# Tuning a nanobody against a DUF952 protein, swap by swap

The target, a DUF952 domain-containing protein from Litorimonas: MSEIKIAYKILTQAEWGEFIQEMEFEGTELDFEDGFIHMSAEDQVQETLHTHFTGGGTLVIVKLSLERPELDIKWEESRNGEKFPHAYSKLTMDDVLSYRKLLPDRNGRYVFEVN

The starting nanobody: DVQLVESGGGLVQAGGSLRVSCAASGRFASRRDIGWFRQAPGKEREFVAAISSNGDETYYADSVKGRFTISRDSAKNTVYLQMNSLKPEDTAVYYCAADGIRKYRSFGDERRYYYWGQGTQVTVSS

The site is largely acidic. On the target, E18, E26, E29 and E33 lie along a stretch of helix and loop that also presents the ring of F32. Nearby are a loop carrying G35, F36 and I37, and a flank formed by D72, K74, Y88, S89 and K90. The binder approaches mainly with its CDR1 and CDR3 loops.

Numbering is sequential along each chain, without an antibody scheme. Every structure and outcome here is computed, and none is measured. Each trial is compared with the running best, initially the starting nanobody.

## 1. R32G

Following R32G, how is the binder predicted to compare with the running best? In CDR1, R32 forms a salt bridge with target E26 and rests against target F32.

Result: It is predicted to bind far worse.

No reliable binding position emerges. Glycine gives up both the charge and the long side chain, and may also loosen the loop.

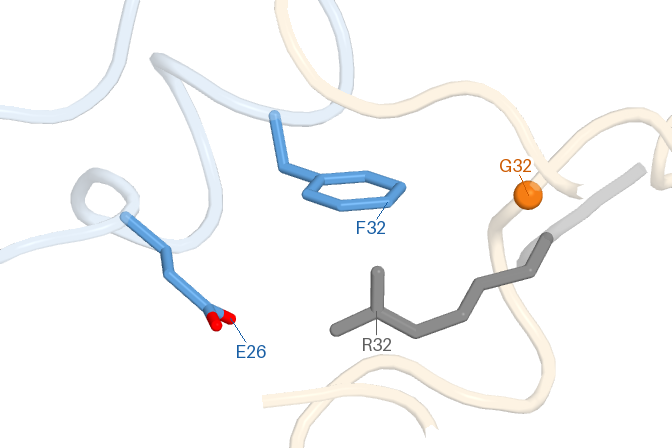
Binder swap R32G beside target E26 and F32, with the old side chain gray, the new one orange and target residues blue. Throughout, dashed lines are the polar contacts of just the one model drawn; the text follows the consensus of the predictions, so the two can differ.

## 2. Y114R

If we introduce Y114R, should we expect improvement? This CDR3 tyrosine only grazes target E26, Y88, S89 and K90.

Result: No, expect a steep decline.

The model cannot place the variant with confidence. Such light contacts hardly explain this, though a long, positive side chain may sit poorly near target K90.

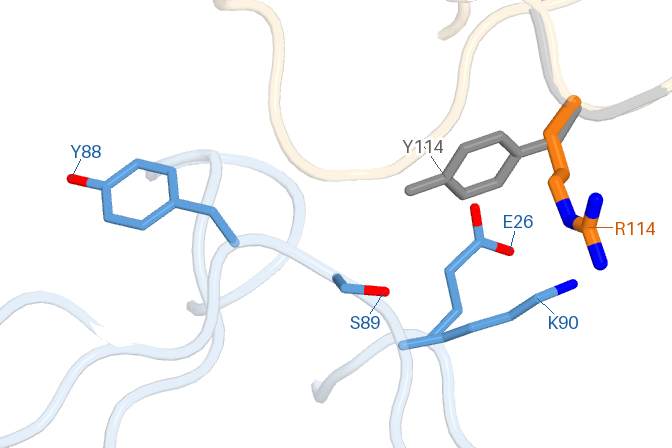
Y114R laid onto the earlier design's pose, with target E26, Y88, S89 and K90.

## 3. R27N + Y104N

Is R27N + Y104N a predicted upgrade? In CDR1, R27 pairs with target E18 and hydrogen-bonds to the backbone of target G27. In CDR3, Y104 hydrogen-bonds to target D72 and leans on target Y88.

Result: No, it's a large predicted downgrade.

The docking becomes uncertain. Short, neutral asparagine offers neither arginine's charge nor tyrosine's ring, but the two effects cannot be separated.

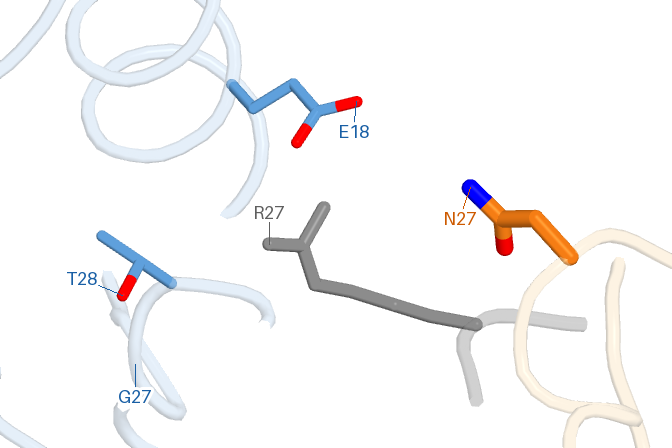
R27N laid onto the earlier design's pose, with target E18, G27 and T28.

## 4. R27L + I101E

What does R27L + I101E do to predicted complex formation? R27 holds the salt bridge to target E18. In CDR3, I101 nestles among target E26, D31, F32, G35, F36, I37 and S89, with a backbone hydrogen bond to E26.

Result: Complex formation is predicted to be strongly disfavoured.

No convincing complex appears. Leucine cannot form the salt bridge, and glutamate puts negative charge in a partly greasy pocket with an acidic rim. Either could be responsible.

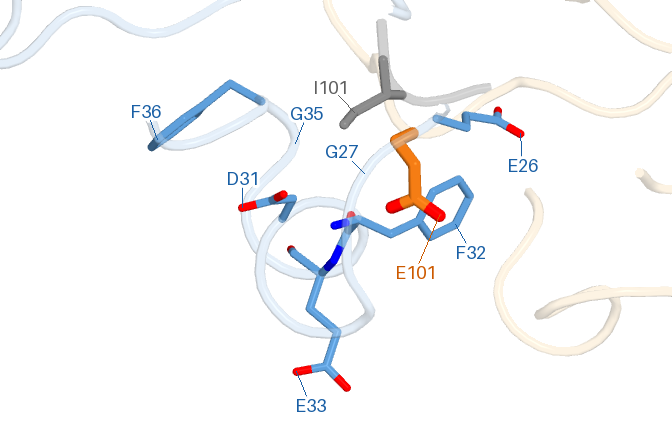
I101E laid onto the earlier design's pose, with target E26, G27, D31, F32, E33, G35 and F36.

## 5. D99R + Y104D

What is the expected binding outcome of D99R + Y104D? Both lie in CDR3, where D99 just brushes target E26 and Y104 contacts target D72 and Y88.

Result: Probably improved binding. Both swaps enter the running best.

Neither new side chain holds a steady target contact. Instead, binder R102 gains a salt bridge with target D72, despite approaching the like-charged K74, and binder Y114 hydrogen-bonds to target S89. Binder K103 and Y115 lose their packing against target F32 and E26, respectively. The loop seems to resettle, and removing an acid near target E26 may help, but neither swap can claim the gain alone.

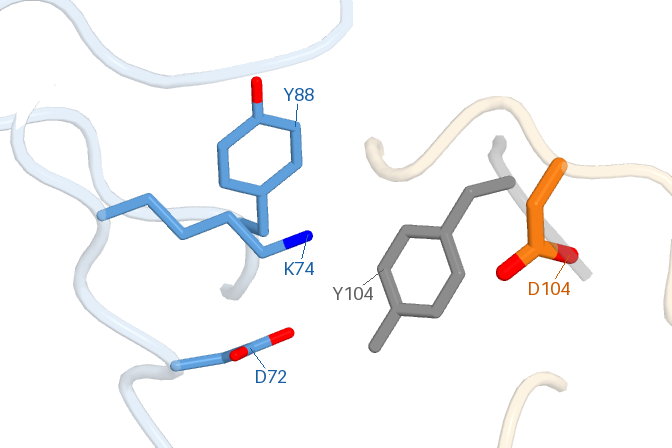
Y104D with target D72, K74 and Y88.

## 6. R32D + G100P

Is predicted binding diminished in the R32D + G100P variant? Binder R32 contacts target E26 and F32, while G100 in CDR3 only skims them.

Result: Yes, greatly diminished in the prediction.

The binder finds no dependable position. Aspartate would face the like charge of target E26, and proline restricts the backbone just before binder I101. Both are plausible causes.

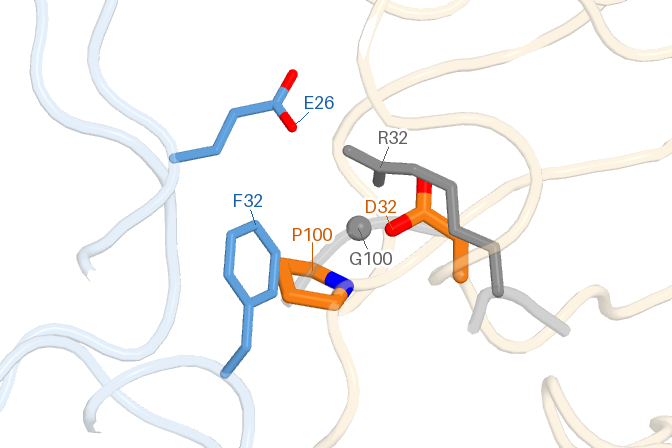
R32D + G100P with target E26 and F32.

## 7. R32L + G100P

Following R32L + G100P, how should the binder compare with the running best? The swaps replace the arginine paired with target E26 and the glycine lying close by.

Result: It is predicted to bind much worse.

Again the placement is uncertain. Leucine avoids charge repulsion but cannot restore the salt bridge. Because proline is present in both trials, this says little about leucine itself.

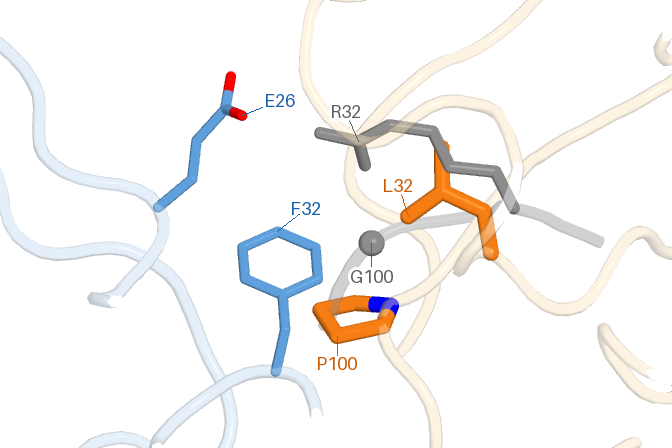
R32L + G100P with target E26 and F32.

## 8. G100V

If we introduce G100V, should we expect improvement? With no side chain, binder G100 makes only glancing contact with target E26 and F32.

Result: No, expect a sharp decline.

This swap alone leaves the model without a credible complex. The loop may need glycine's small size or backbone freedom here, which would also fit both proline variants.

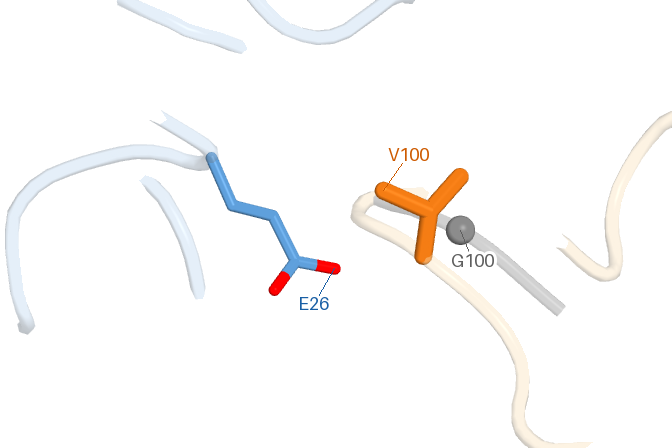
G100V with target E26.

## 9. Y114A

Is Y114A a predicted upgrade? In the running best, Y114 lies against target E26 and hydrogen-bonds to target S89.

Result: No, it's predicted to be a sideways move, and the running best stands.

Alanine only brushes target E26 and K90, so the tyrosine's contacts appear dispensable. The earlier arginine result probably reflects what was added more than what was removed.

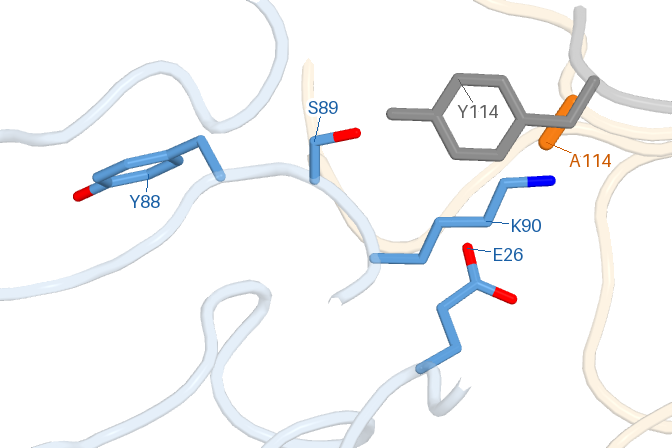
Y114A with target E26, Y88, S89 and K90.

## 10. F28R + Y114A

What does F28R + Y114A do to predicted complex formation? In CDR1, F28 sits against target E29 and F32, while Y114 contacts target E26 and S89.

Result: Complex formation is predicted to be favoured. Both swaps carry forward.

R28 keeps the contact with target F32, forms a salt bridge with target E29, and hydrogen-bonds to the target backbone at E26, G27 and T28. Binder A114 just grazes target K90, and binder K103 now touches target E33. Since Y114A alone changed little, F28R likely supplies the gain: arginine can pack against a ring while also satisfying acids and backbone carbonyls.

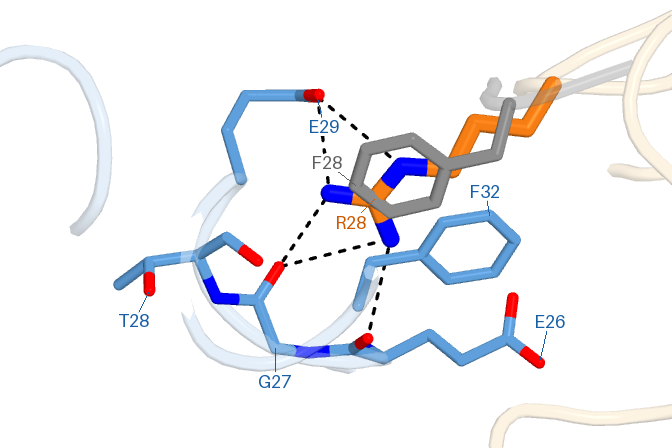
F28R with target E26, G27, T28, E29 and F32.

## 11. F107Y

What is the expected binding outcome of F107Y? This CDR3 phenylalanine has no consistent contact with the target.

Result: Probably unchanged binding, and the swap is not kept.

Tyrosine makes no lasting contact either, so its added hydroxyl apparently finds no partner on the target.

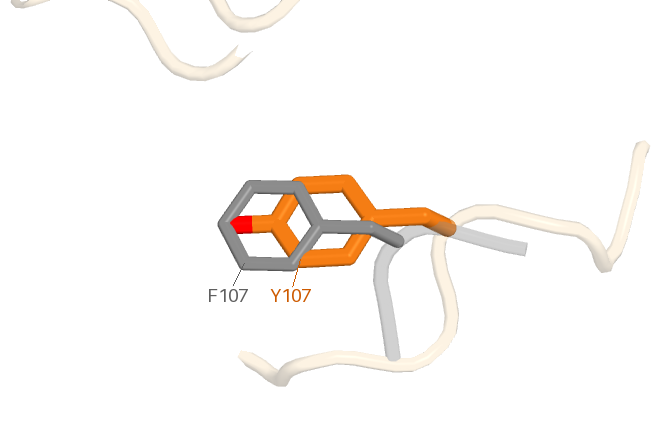
F107Y, with no target residue close enough to draw.

## 12. R28I + R102H

Is predicted binding diminished in the R28I + R102H variant? Binder R28 engages target E29, F32 and the nearby backbone. In CDR3, R102 pairs with target D72, rests on Y88 and lies near K74.

Result: Yes, severely diminished in the prediction.

No trustworthy arrangement remains. Isoleucine has no side-chain hydrogen-bond donors, and histidine is shorter than arginine and mostly neutral. Two salt bridges are probably forfeited, with each swap's share unknown.

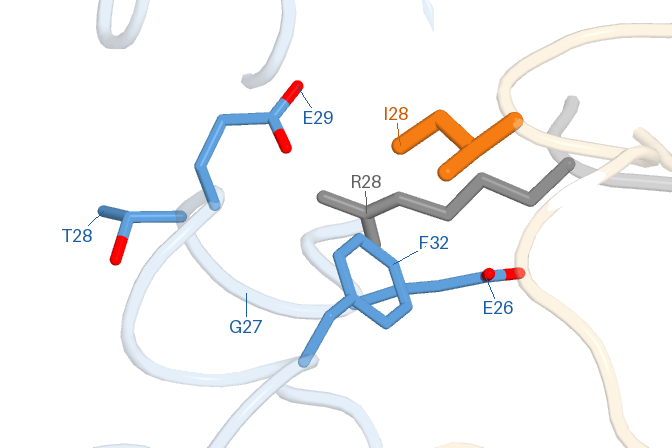
R28I with target E26, G27, T28, E29 and F32.

## 13. Y115K

Following Y115K, how is the binder predicted to compare with the running best? At the end of CDR3, Y115 now hydrogen-bonds to target E24.

Result: It is predicted to bind far worse.

K115 forms a salt bridge with target E24, and binder R27 gains one with target E29. However, binder I101 loses its packing and backbone hydrogen bond with target E26, binder K103 leaves target E33, and binder D1 nears the like-charged E26. The tyrosine may help position CDR3 in a way that extra charge pairs cannot replace.

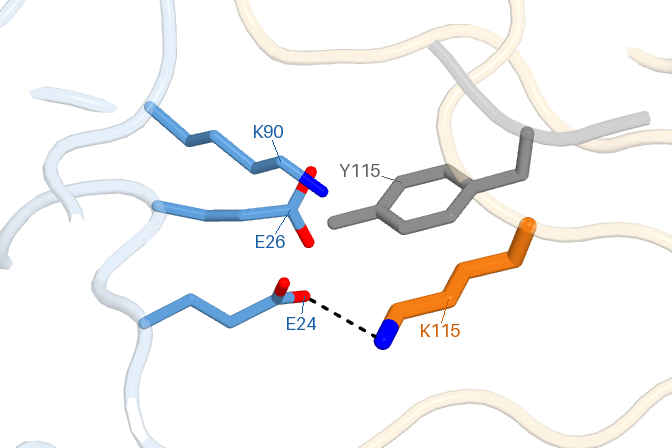
Y115K with target E24, E26 and K90.

## 14. I101Y

If we introduce I101Y, should we expect improvement? Binder I101 fills the pocket lined by target E26, D31, F32, G35, F36 and S89.

Result: No, expect a large decline.

The model no longer docks the binder convincingly. Tyrosine is probably too bulky. Together with the earlier variant containing glutamate, this suggests that the pocket prefers a compact, nonpolar side chain.

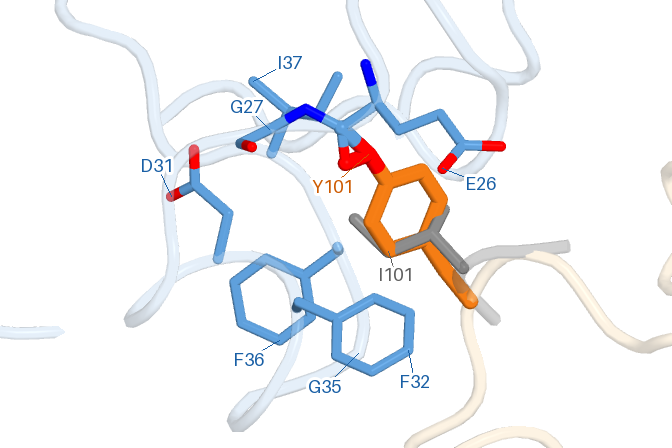
I101Y with target E26, G27, D31, F32, G35, F36 and I37.

## 15. S106P

Is S106P a predicted upgrade? This CDR3 serine makes no stable contact with the target.

Result: Yes, it's a large predicted upgrade, and it joins the running best.

Proline has no steady target contact either. Elsewhere, binder R99 now rests on target F32 and hydrogen-bonds to its backbone, while binder I101 reaches target I37. Three contacts go: binder I101's backbone bond to target E26, K103's packing against target E33, and Y115's bond to target E24. Proline may stiffen CDR3 in a shape that suits the site, though the contacts alone do not explain so large a gain.

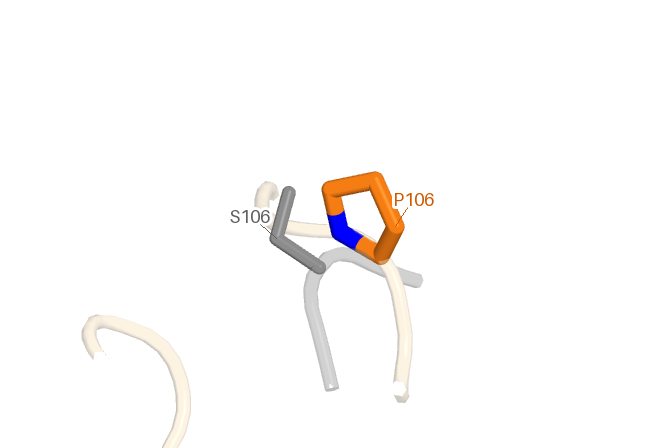
S106P, with no target residue close enough to draw.

## What this target wants

The best design carries F28R + D99R + Y104D + S106P + Y114A and is predicted to bind far better than the start, with a confidently modelled interface.

Its sequence: DVQLVESGGGLVQAGGSLRVSCAASGRRASRRDIGWFRQAPGKEREFVAAISSNGDETYYADSVKGRFTISRDSAKNTVYLQMNSLKPEDTAVYYCAARGIRKDRPFGDERRYAYWGQGTQVTVSS

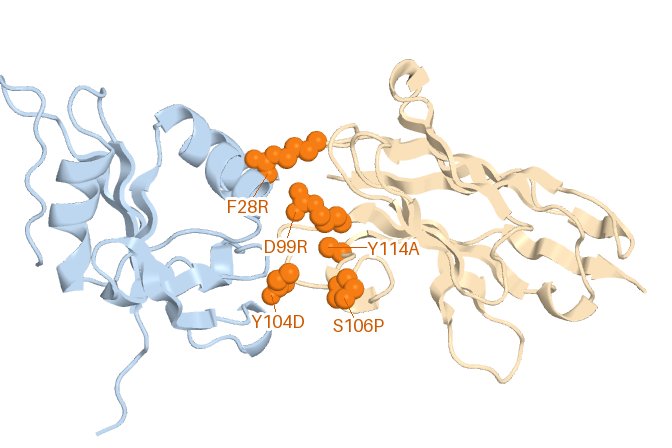
The final complex, with the target pale blue, the binder pale orange and the changed side chains as orange spheres.

The predictions favour arginines at binder positions 28, 31 and 32, which pair with target E26, E29 and E33 while packing around target F32, joined at that ring by binder R99. Binder R31 was never swapped, so its case rests on contacts alone.

In CDR3, they favour glycine at 100, a compact hydrophobic side chain such as isoleucine at 101, proline at 106 and tyrosine at 115, which finally contacts target E26. On the flank, binder R102 and D104 complement target D72 and K74, respectively, and both lean on target Y88. Position 114 tolerates alanine, and 107 accepts phenylalanine or tyrosine.

The predictions argue against stripping binder R32, enlarging G100 or crowding the pocket around I101. They also discourage adding positive charge indiscriminately: even against this acidic site, Y114R and Y115K are both predicted to weaken binding sharply.